# Side-chain requirements of a minibinder designed against MraZ

The target was MraZ, a transcriptional regulator from *Faecalibacterium*. Its site was largely helical, with contributions from strands and loops, and combined acidic side chains with aromatic and small residues.

Target sequence: MFFGRYDYTIDAKGRLNFPAKFRDAMGESFVVLEWVDNCLFALPMEEVERLADKLESDELMDSWAISGDLFSTACEVAPDKQGRILLPAELRAYAGLEKDVTVIGNRNHAEIWATEVWNARRAAVTNDQRAERLRKLHL

Starting binder, 88 residues: MTLEEVEALHEAVVSRVERFDFFIRLHSGRLRRVMAAIRNGGGRNLPKNLRRAEYIRNDILWGKAEHREEKARLVEVRRMLRAARRRN

A model of the two together, with the target as the first chain:
């Protein structure tokens, strides 16, 4: 499982440290793909396959077009000896990754955010809105 | 185009070739599993798995076409890169 927040910097070539605590669950290589709200998902291969299956089984979605869009920019990455992954320029541009990067764990995947974007999104969500969202889960 | 601009173009095209190669591998693995499920017995999941197989096959065909085009673009860009390097 993945959880926690880790703040890193990305270099001009697109190399980004990836949390050592996530490497065992990710395996030797894993997948980075574009997600909503201009963030990237980092997923183990089995979770990528589950996501693709789910998108194609959802009758409310155009699975052909959505699958093509979502996976056409997905890339396979592996951390180097220093624990860094290389993100292609297209993924960096999508997520606005220029300097400060925040990596968070979210149970079965990790998320990669420009730190500025992550902080702005958290600031925009009030304590009341967070409480309302949690109450909908009937916990 | 400057040498720097051609180098950036080359990196982008290489990245797209690798991404479509991965795309094809991903969906080929998924197709194998869906076909295995079809062979092992249909039950109430057979119509769903037949539709999944059709969609996955279409993704593979599309990905192969895109991969071919990017590989052709890569040949072209590598020629541009060699020419730009000779000028510098």
């Amino acid at each position: 499982m993945f959880f926690g927040r880790y703040d890193y910097t990305i270099d001009a070539k697109g190399r980004l440290n990836f949390p050592a605590k996530f490497r065992d669950a990710m395996g030797e290589s894993f997948v980075v793909l574009e997600w909503v709200d201009n963030c990237l998902f980092a997923l183990p291969m089995e979770e990528v396959e589950r996501l693709a299956d789910k998108l194609e089984s959802d009758e409310l979605m155009d699975s052909w077009a959505i699958s093509g869009d979502l996976f056409s920019t997905a890339c396979e990455v592996a951390p180097d000896k220093q624990g860094r992954i290389l993100l292609p320029a297209e993924l960096r541009a999508y997520a606005g990754l220029e300097k400060d990067v925040t990596v968070i764990g979210n149970r079965n995947h990790a998320e990669i955010w420009a730190t500025e974007v992550w902080n702005a999104r958290r600031a925009a969500v009030t304590n009341d809105q967070r409480a309302e969202r949690l109450r909908k889960l009937h916990l | 185009m400057t040498l720097e601009e051609v180098e950036a173009l080359h990196e982008a095209v290489v990245s797209r070739v690798e991404r479509f190669d991965f795309f094809i591998r991903l969906h080929s693995g998924r197709l194998r599993r869906v076909m295995a499920a079809i062979r092992n017995g249909g039950g109430r999941n057979l119509p769903k798995n037949l539709r999944r197989a059709e969609y996955i096959r279409n993704d593979i065909l599309w990905g192969k076409a895109e991969h071919r085009e990017e590989k052709a673009r890569l040949v072209e860009v590598r020629r541009m890169l060699r020419a730009a390097r000779r000028r510098n």

The binder met the site mainly through helix 1, with further contacts from helix 2. Every effect reported here rests on a computational assessment of a predicted interface, so neither structures nor outcomes were measured. Each mutant was made from, and compared with, the best design so far, called the parent. Residues belong to the binder unless attributed to the target.

## 1. Arg16Lys

Arg16Lys was predicted to have no appreciable effect on binding, and the parent was retained. Arg16, in helix 1, had formed a salt bridge with target Glu90, which the shorter lysine scarcely reached. The bridge therefore appeared dispensable in this background.

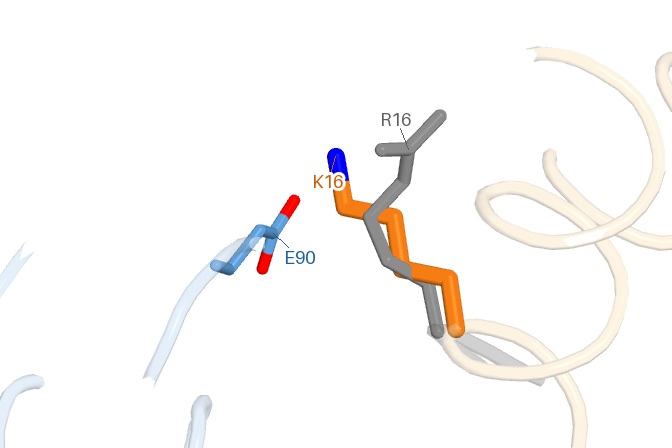
Arg16Lys beside target Glu90, with the old side chain gray, the new one orange and the target residue blue. These views use one predicted model apiece and draw its polar contacts as dashes; a bond that most other predictions lack is treated as absent in the text.

## 2. Tyr55His and Trp62Tyr

Carrying Tyr55His and Trp62Tyr, the binder formed a stronger predicted interaction than the parent, and both helix 2 edits were carried forward. His55 rested against target Trp64, which tyrosine had only grazed, whereas Tyr62 largely surrendered the tryptophan's contact with target Ser72. Phe23 now packed against that serine. Smaller rings may have let the helices settle better, although neither edit was tested alone.

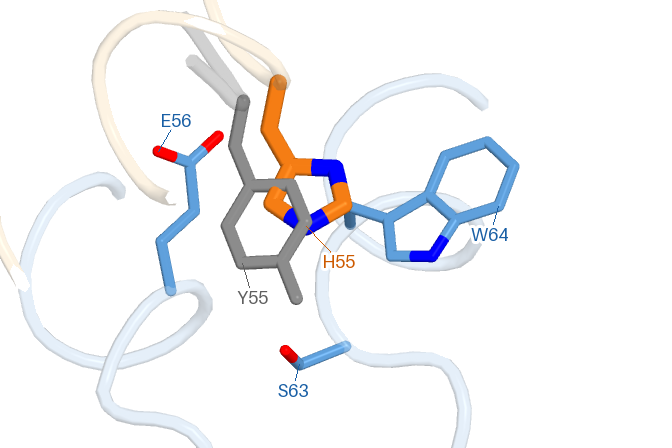
Tyr55His with target Glu56, Ser63 and Trp64.

## 3. Arg16Lys and Lys48Asp

When binding was modelled for the mutant with Arg16Lys and Lys48Asp, the result was parity with the parent, and neither edit was kept. Position 16 again lost its salt bridge to target Glu90. In helix 2, Lys48 had only brushed target Ser57 and aspartate found no stable partner, which may explain why charge reversal was tolerated.

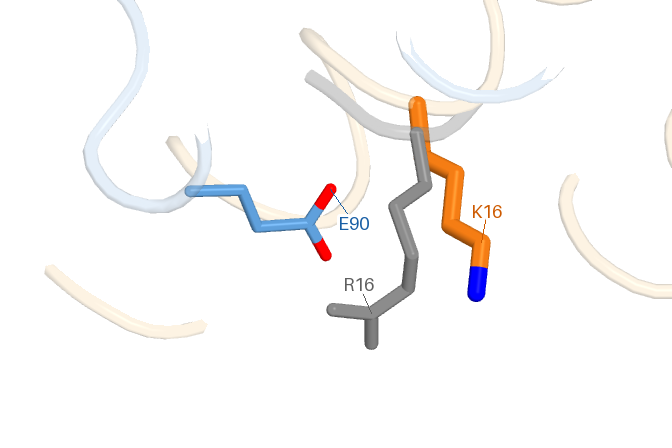
Arg16Lys near target Glu90.

## 4. Phe23Met

The Phe23Met mutant was predicted to bind MraZ worse. In helix 1, Phe23 had lain against target Phe71 and Ser72; methionine contacted target Trp64, Ser67 and Phe71. The binder shifted, separating Arg19 from target Ala74 and Glu90, and Phe22 from target Glu76. In this parent, the rigid ring may have helped to hold the helix in position.

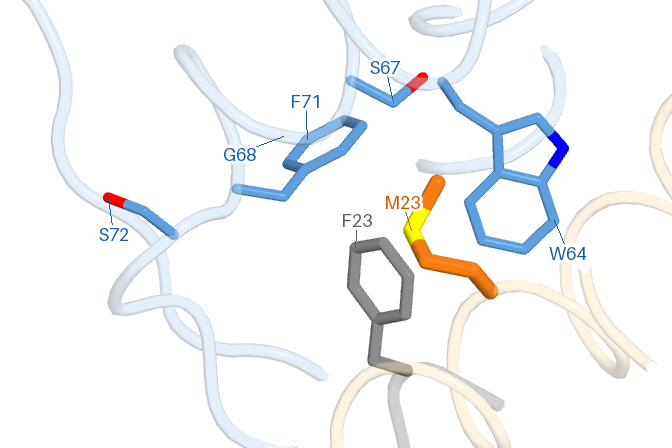
Phe23Met among target Trp64, Ser67, Phe71 and Ser72.

## 5. Leu26Ile

Introduced into this binder, Leu26Ile was a severe setback for predicted binding. Leu26, in helix 1, had nestled against target Val48 and Phe71, but the mutant could not be placed reliably on MraZ. Isoleucine is similarly hydrophobic but branches nearer the backbone, suggesting that shape mattered here.

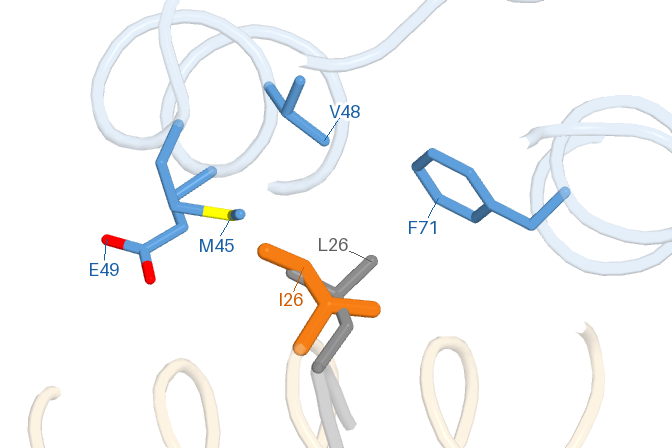
Leu26Ile with target Met45, Val48, Glu49 and Phe71.

## 6. His27Tyr and Asp59Asn

Together, His27Tyr and Asp59Asn were highly favorable for predicted binding, and this mutant became the parent. Tyr27, in helix 1, packed against target Phe71, which histidine had hardly touched. In helix 2, Asp59 had held a negative charge near target Glu56, whereas neutral asparagine hydrogen-bonded to the target backbone at Trp64 and Gly68. Arg30 and Arg52 also gained salt bridges to target Glu49 and Glu56, respectively. Aromatic packing and relief of repulsion were both plausible contributors, but could not be separated.

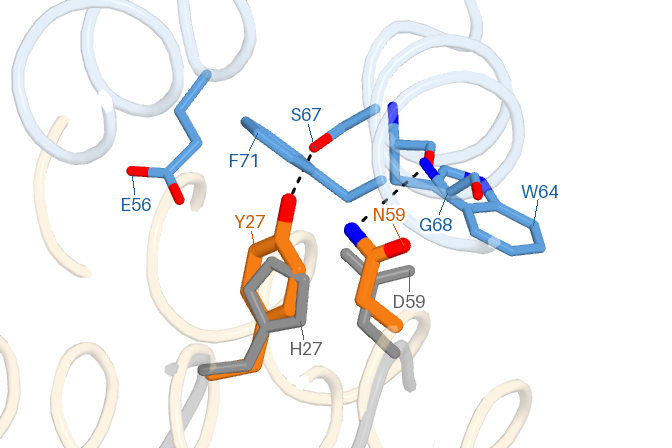
His27Tyr and Asp59Asn with target Glu56, Trp64, Gly68 and Phe71.

## 7. Arg16Tyr and Asp21Glu

With Arg16Tyr and Asp21Glu, the modelled interaction was weaker than the parent's. Tyrosine still lay against target Glu90 but could not form a salt bridge, while position 21, also in helix 1, had no persistent target contact before or after. Since losing that bridge had earlier been harmless, the contacts did not readily explain the decline.

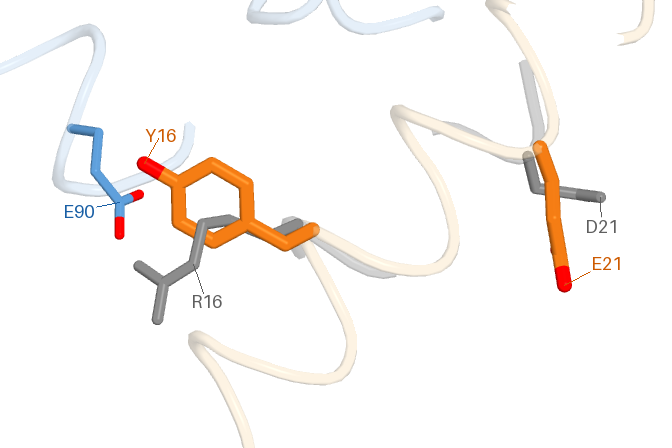
Arg16Tyr and Asp21Glu with target Glu90.

## 8. Arg16Thr and Tyr62Thr

Computed binding for the mutant with Arg16Thr and Tyr62Thr showed a loss relative to the parent. Neither threonine engaged MraZ, whereas Arg16 had paired with target Glu90 and Tyr62 had covered target Gly68 and Ser72. Asn59 also lost its hydrogen bonds to the target backbone. Threonine was probably too short to replace the ring at position 62, although that edit's share was unresolved.

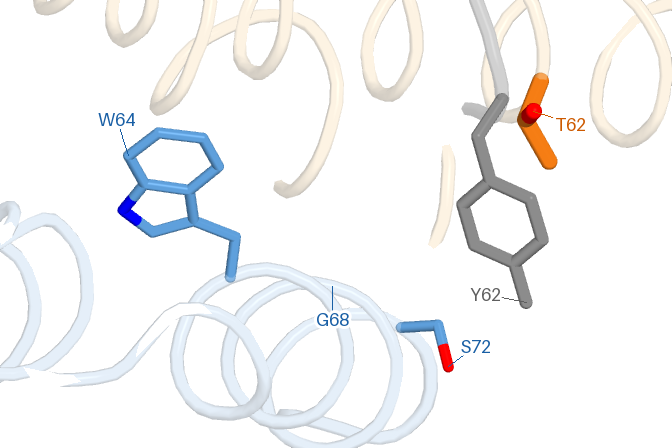
Tyr62Thr with target Trp64, Gly68 and Ser72.

## 9. Phe23Asp and Tyr27Phe

The mutant combining Phe23Asp and Tyr27Phe was predicted to bind far worse, and no dependable binding arrangement emerged. Both original rings had contacted target Phe71, with Phe23 also covering target Gly68 and Ser72. Burying a carboxylate there was probably costly, though removal of the tyrosine hydroxyl may have contributed.

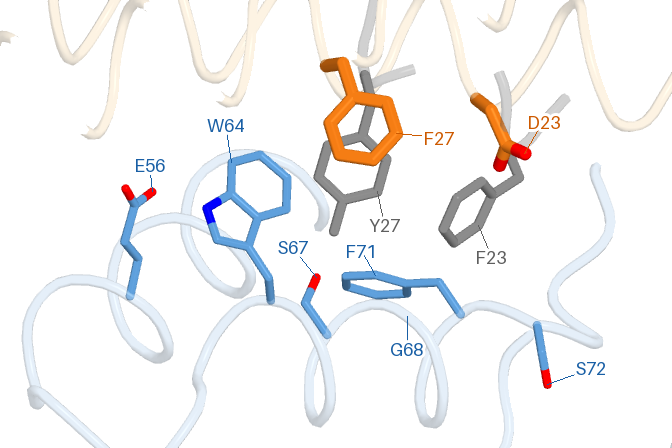
Phe23Asp and Tyr27Phe with target Gly68, Phe71 and Ser72.

## 10. Tyr27Asn and Arg33Tyr

Introduced together, Tyr27Asn and Arg33Tyr were a major setback for modelled binding. The small, polar Asn27 gave up the packing against target Phe71, and Tyr33, further along helix 1, lost the salt bridge to target Glu49. Neither found a replacement contact, so either loss could have mattered.

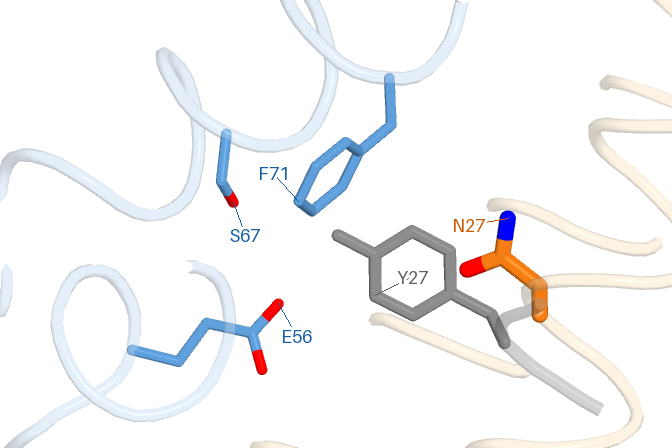
Tyr27Asn with target Glu56, Ser67 and Phe71.

## 11. Ala12Leu

Ala12Leu had essentially no effect on predicted binding and was not kept. Alanine, early in helix 1, had made no lasting target contact, whereas leucine reached target Glu90. A hydrophobic contact with a charged residue at the edge of the site presumably offered little.

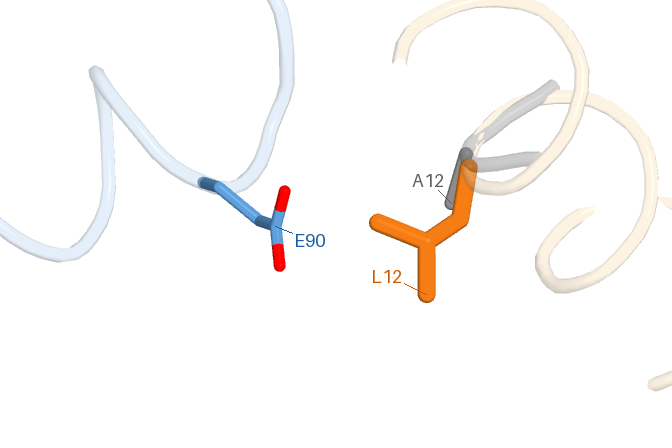
Ala12Leu beside target Glu90.

## 12. Phe22Asn and Asn59Gly

Carrying Phe22Asn and Asn59Gly, the binder formed a weaker predicted interaction than the parent. Phe22, in helix 1, had packed against target Val31, Met45 and Glu76; asparagine instead hydrogen-bonded to the target backbone at Ser72 and Ala74. Gly59 retained only a glancing contact with target Trp64, and the binder shifted. The new polar bonds apparently did not compensate for the combined losses.

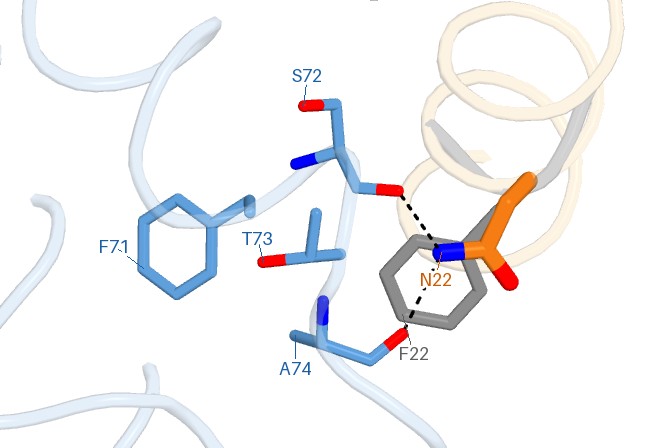
Phe22Asn with target Phe71, Ser72, Thr73 and Ala74, the old binder superimposed on the new pose.

## 13. Arg52Asn

Binding computed for Arg52Asn was on a par with that of the parent, which was retained. This helix 2 position exchanged salt bridges with target Asp53 and Glu56 for packing against target Trp64, which Ile56 also reached. Asn59 lost its hydrogen bonds to the target backbone. Either the new packing compensated, or those polar contacts contributed little.

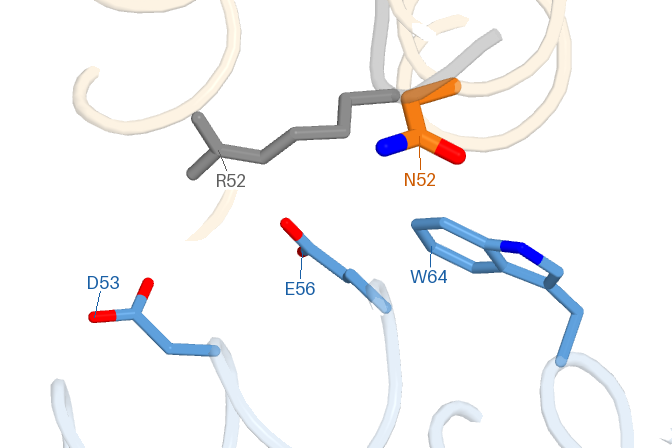
Arg52Asn with target Asp53, Glu56 and Trp64.

## 14. Phe23Pro and Leu26Phe

The mutant with Phe23Pro and Leu26Phe was predicted to bind much worse. Pro23 only skimmed the target, while Phe26 kept leucine's partners and added target Met45, Glu49 and Ala52. Proline may have distorted helix 1, or the larger ring may have crowded the interface. Broader contact at one position did not ensure a better design.

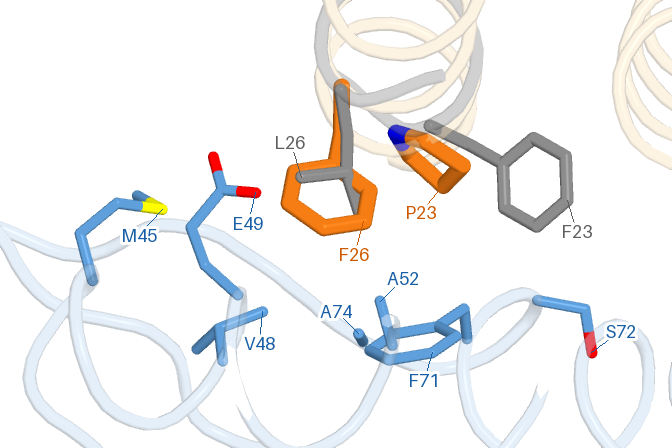
Phe23Pro and Leu26Phe with target Met45, Val48, Ala52 and Phe71.

## 15. Arg30His and Lys48His

Introducing Arg30His and Lys48His set predicted binding back sharply. From helix 1, Arg30 had formed salt bridges with target Glu49, Asp53 and Glu56; histidine kept only the packing against target Ala52. Being shorter and mostly uncharged, it probably suited this acidic cluster poorly. New contacts from His48 to target Ser57 and Asp58 did not rescue the mutant.

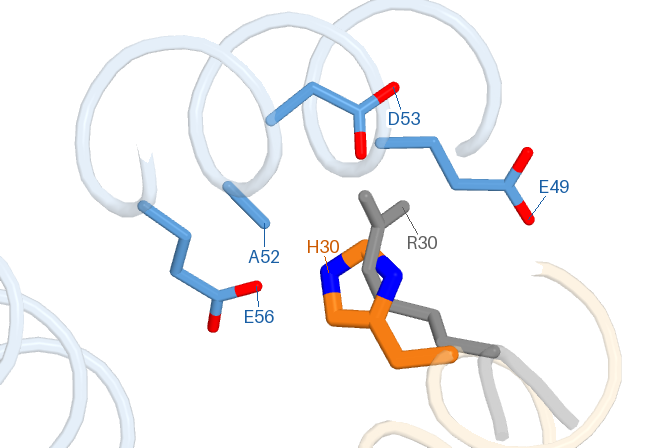
Arg30His with target Glu49, Ala52, Asp53 and Glu56.

## 16. Arg30His and Arg33Tyr

Arg30His with Arg33Tyr was strongly unfavorable for computed binding. His30 again contacted only target Ala52, and Tyr33 lost the salt bridge to target Glu49. Removing both positive charges left the acidic cluster without its helix 1 partners, a likely cause of the decline.

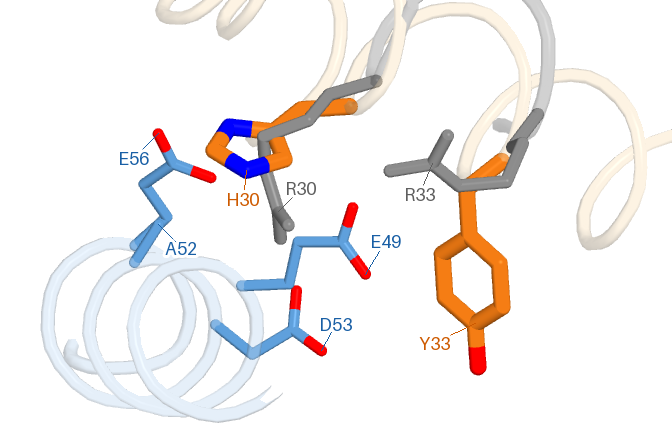
Arg30His and Arg33Tyr with target Glu49, Ala52, Asp53 and Glu56.

## 17. Asn59Leu

Carrying Asn59Leu, the binder formed a stronger modelled interaction than the parent and replaced it. Leucine traded the hydrogen bonds to the target backbone for packing against target Trp64 and Ser67, while Tyr62 lost contact with target Ser72. This single edit suggested that a nonpolar side chain suited the surface beside the tryptophan better than an amide did.

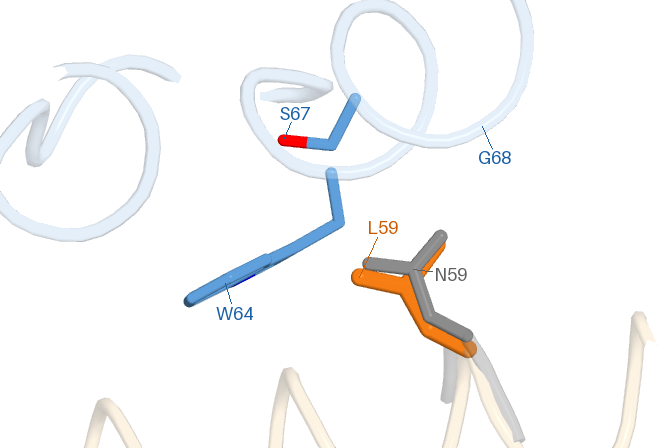
Asn59Leu with target Trp64, Ser67 and Gly68.

## 18. Arg30Val and Arg33Asn

When binding was modelled for Arg30Val with Arg33Asn, the result was a large loss relative to the parent. Val30 lay against target Ala52 and Glu56, and Asn33 hydrogen-bonded to target Asp53, but the salt bridges of both arginines were gone. Neutral contacts again seemed a poor substitute for complementary charge.

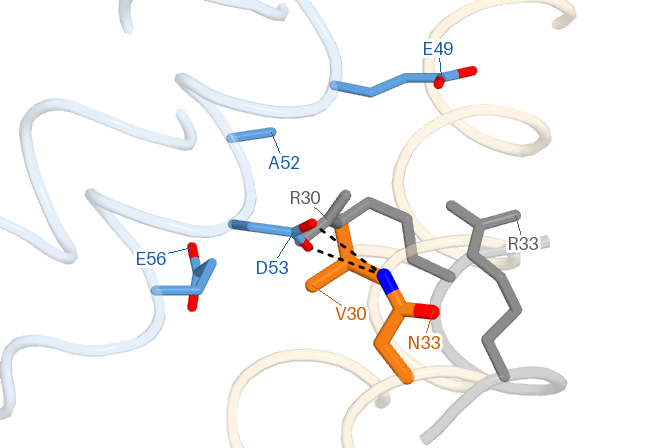
Arg30Val and Arg33Asn with target Glu49, Ala52, Asp53 and Glu56.

## 19. Phe23Met

The Phe23Met mutant was now predicted to bind about as well as the parent, which was retained. Methionine preserved the packing against target Phe71 and Ser72, and Tyr62 picked up the lost contact with target Gly68. The same edit had shifted the binder in mutant 4, so the edits acquired since then may have steadied the interface enough to accommodate a flexible side chain.

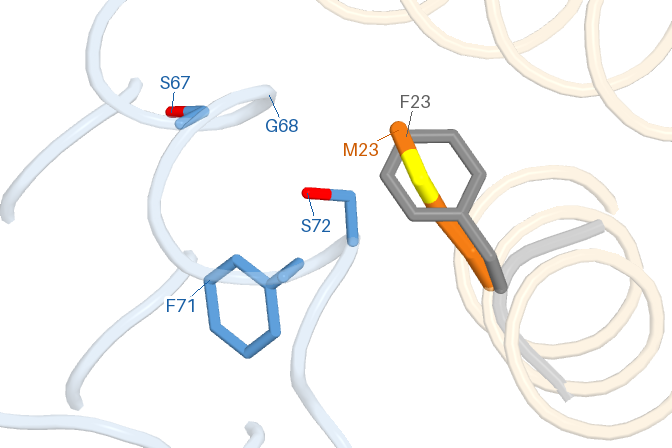
Phe23Met with target Ser67, Gly68, Phe71 and Ser72.

## The resulting design and the preferences of the site

The best design was mutant 17, predicted to bind far better than the starting binder through a confidently modelled interface. It carried His27Tyr, Tyr55His, Trp62Tyr and Asp59Leu, the last reached by way of asparagine.

Final sequence: MTLEEVEALHEAVVSRVERFDFFIRLYSGRLRRVMAAIRNGGGRNLPKNLRRAEHIRNLILYGKAEHREEKARLVEVRRMLRAARRRN

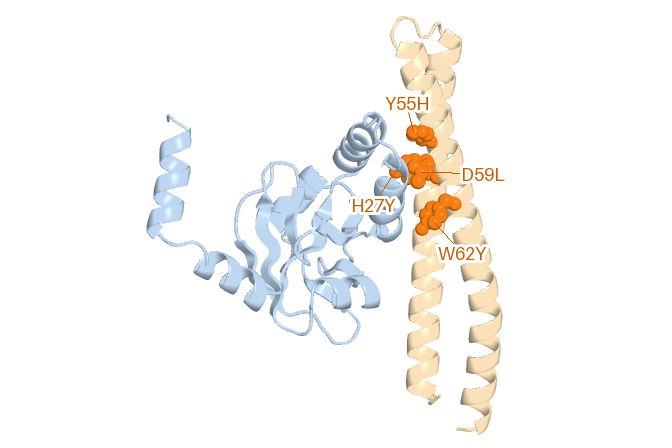
The final complex, with the target pale blue, the binder pale orange and side chains that differ from the start as orange spheres.

The predictions favored a hydrophobic face on helix 1: Phe22 against target Val31 and Met45, and Phe23, Leu26 and Tyr27 around target Phe71. Leucine was clearly preferred to isoleucine at position 26, while position 23 accepted methionine only in the later background. Alongside this face, they favored long, positive side chains at positions 30 and 33, opposite the cluster of target Glu49, Asp53 and Glu56, although neither arginine was edited alone. On helix 2, the preferred combination placed His55 and a nonpolar Leu59 against target Trp64 and kept an aromatic ring at position 62.

Positions 12, 16, 48 and 52 tolerated some changes without predicted gain. The designs to avoid, judged largely from paired edits, were those that put small polar residues, a charge or proline into the hydrophobic face, or removed the helix 1 arginines facing the acidic cluster.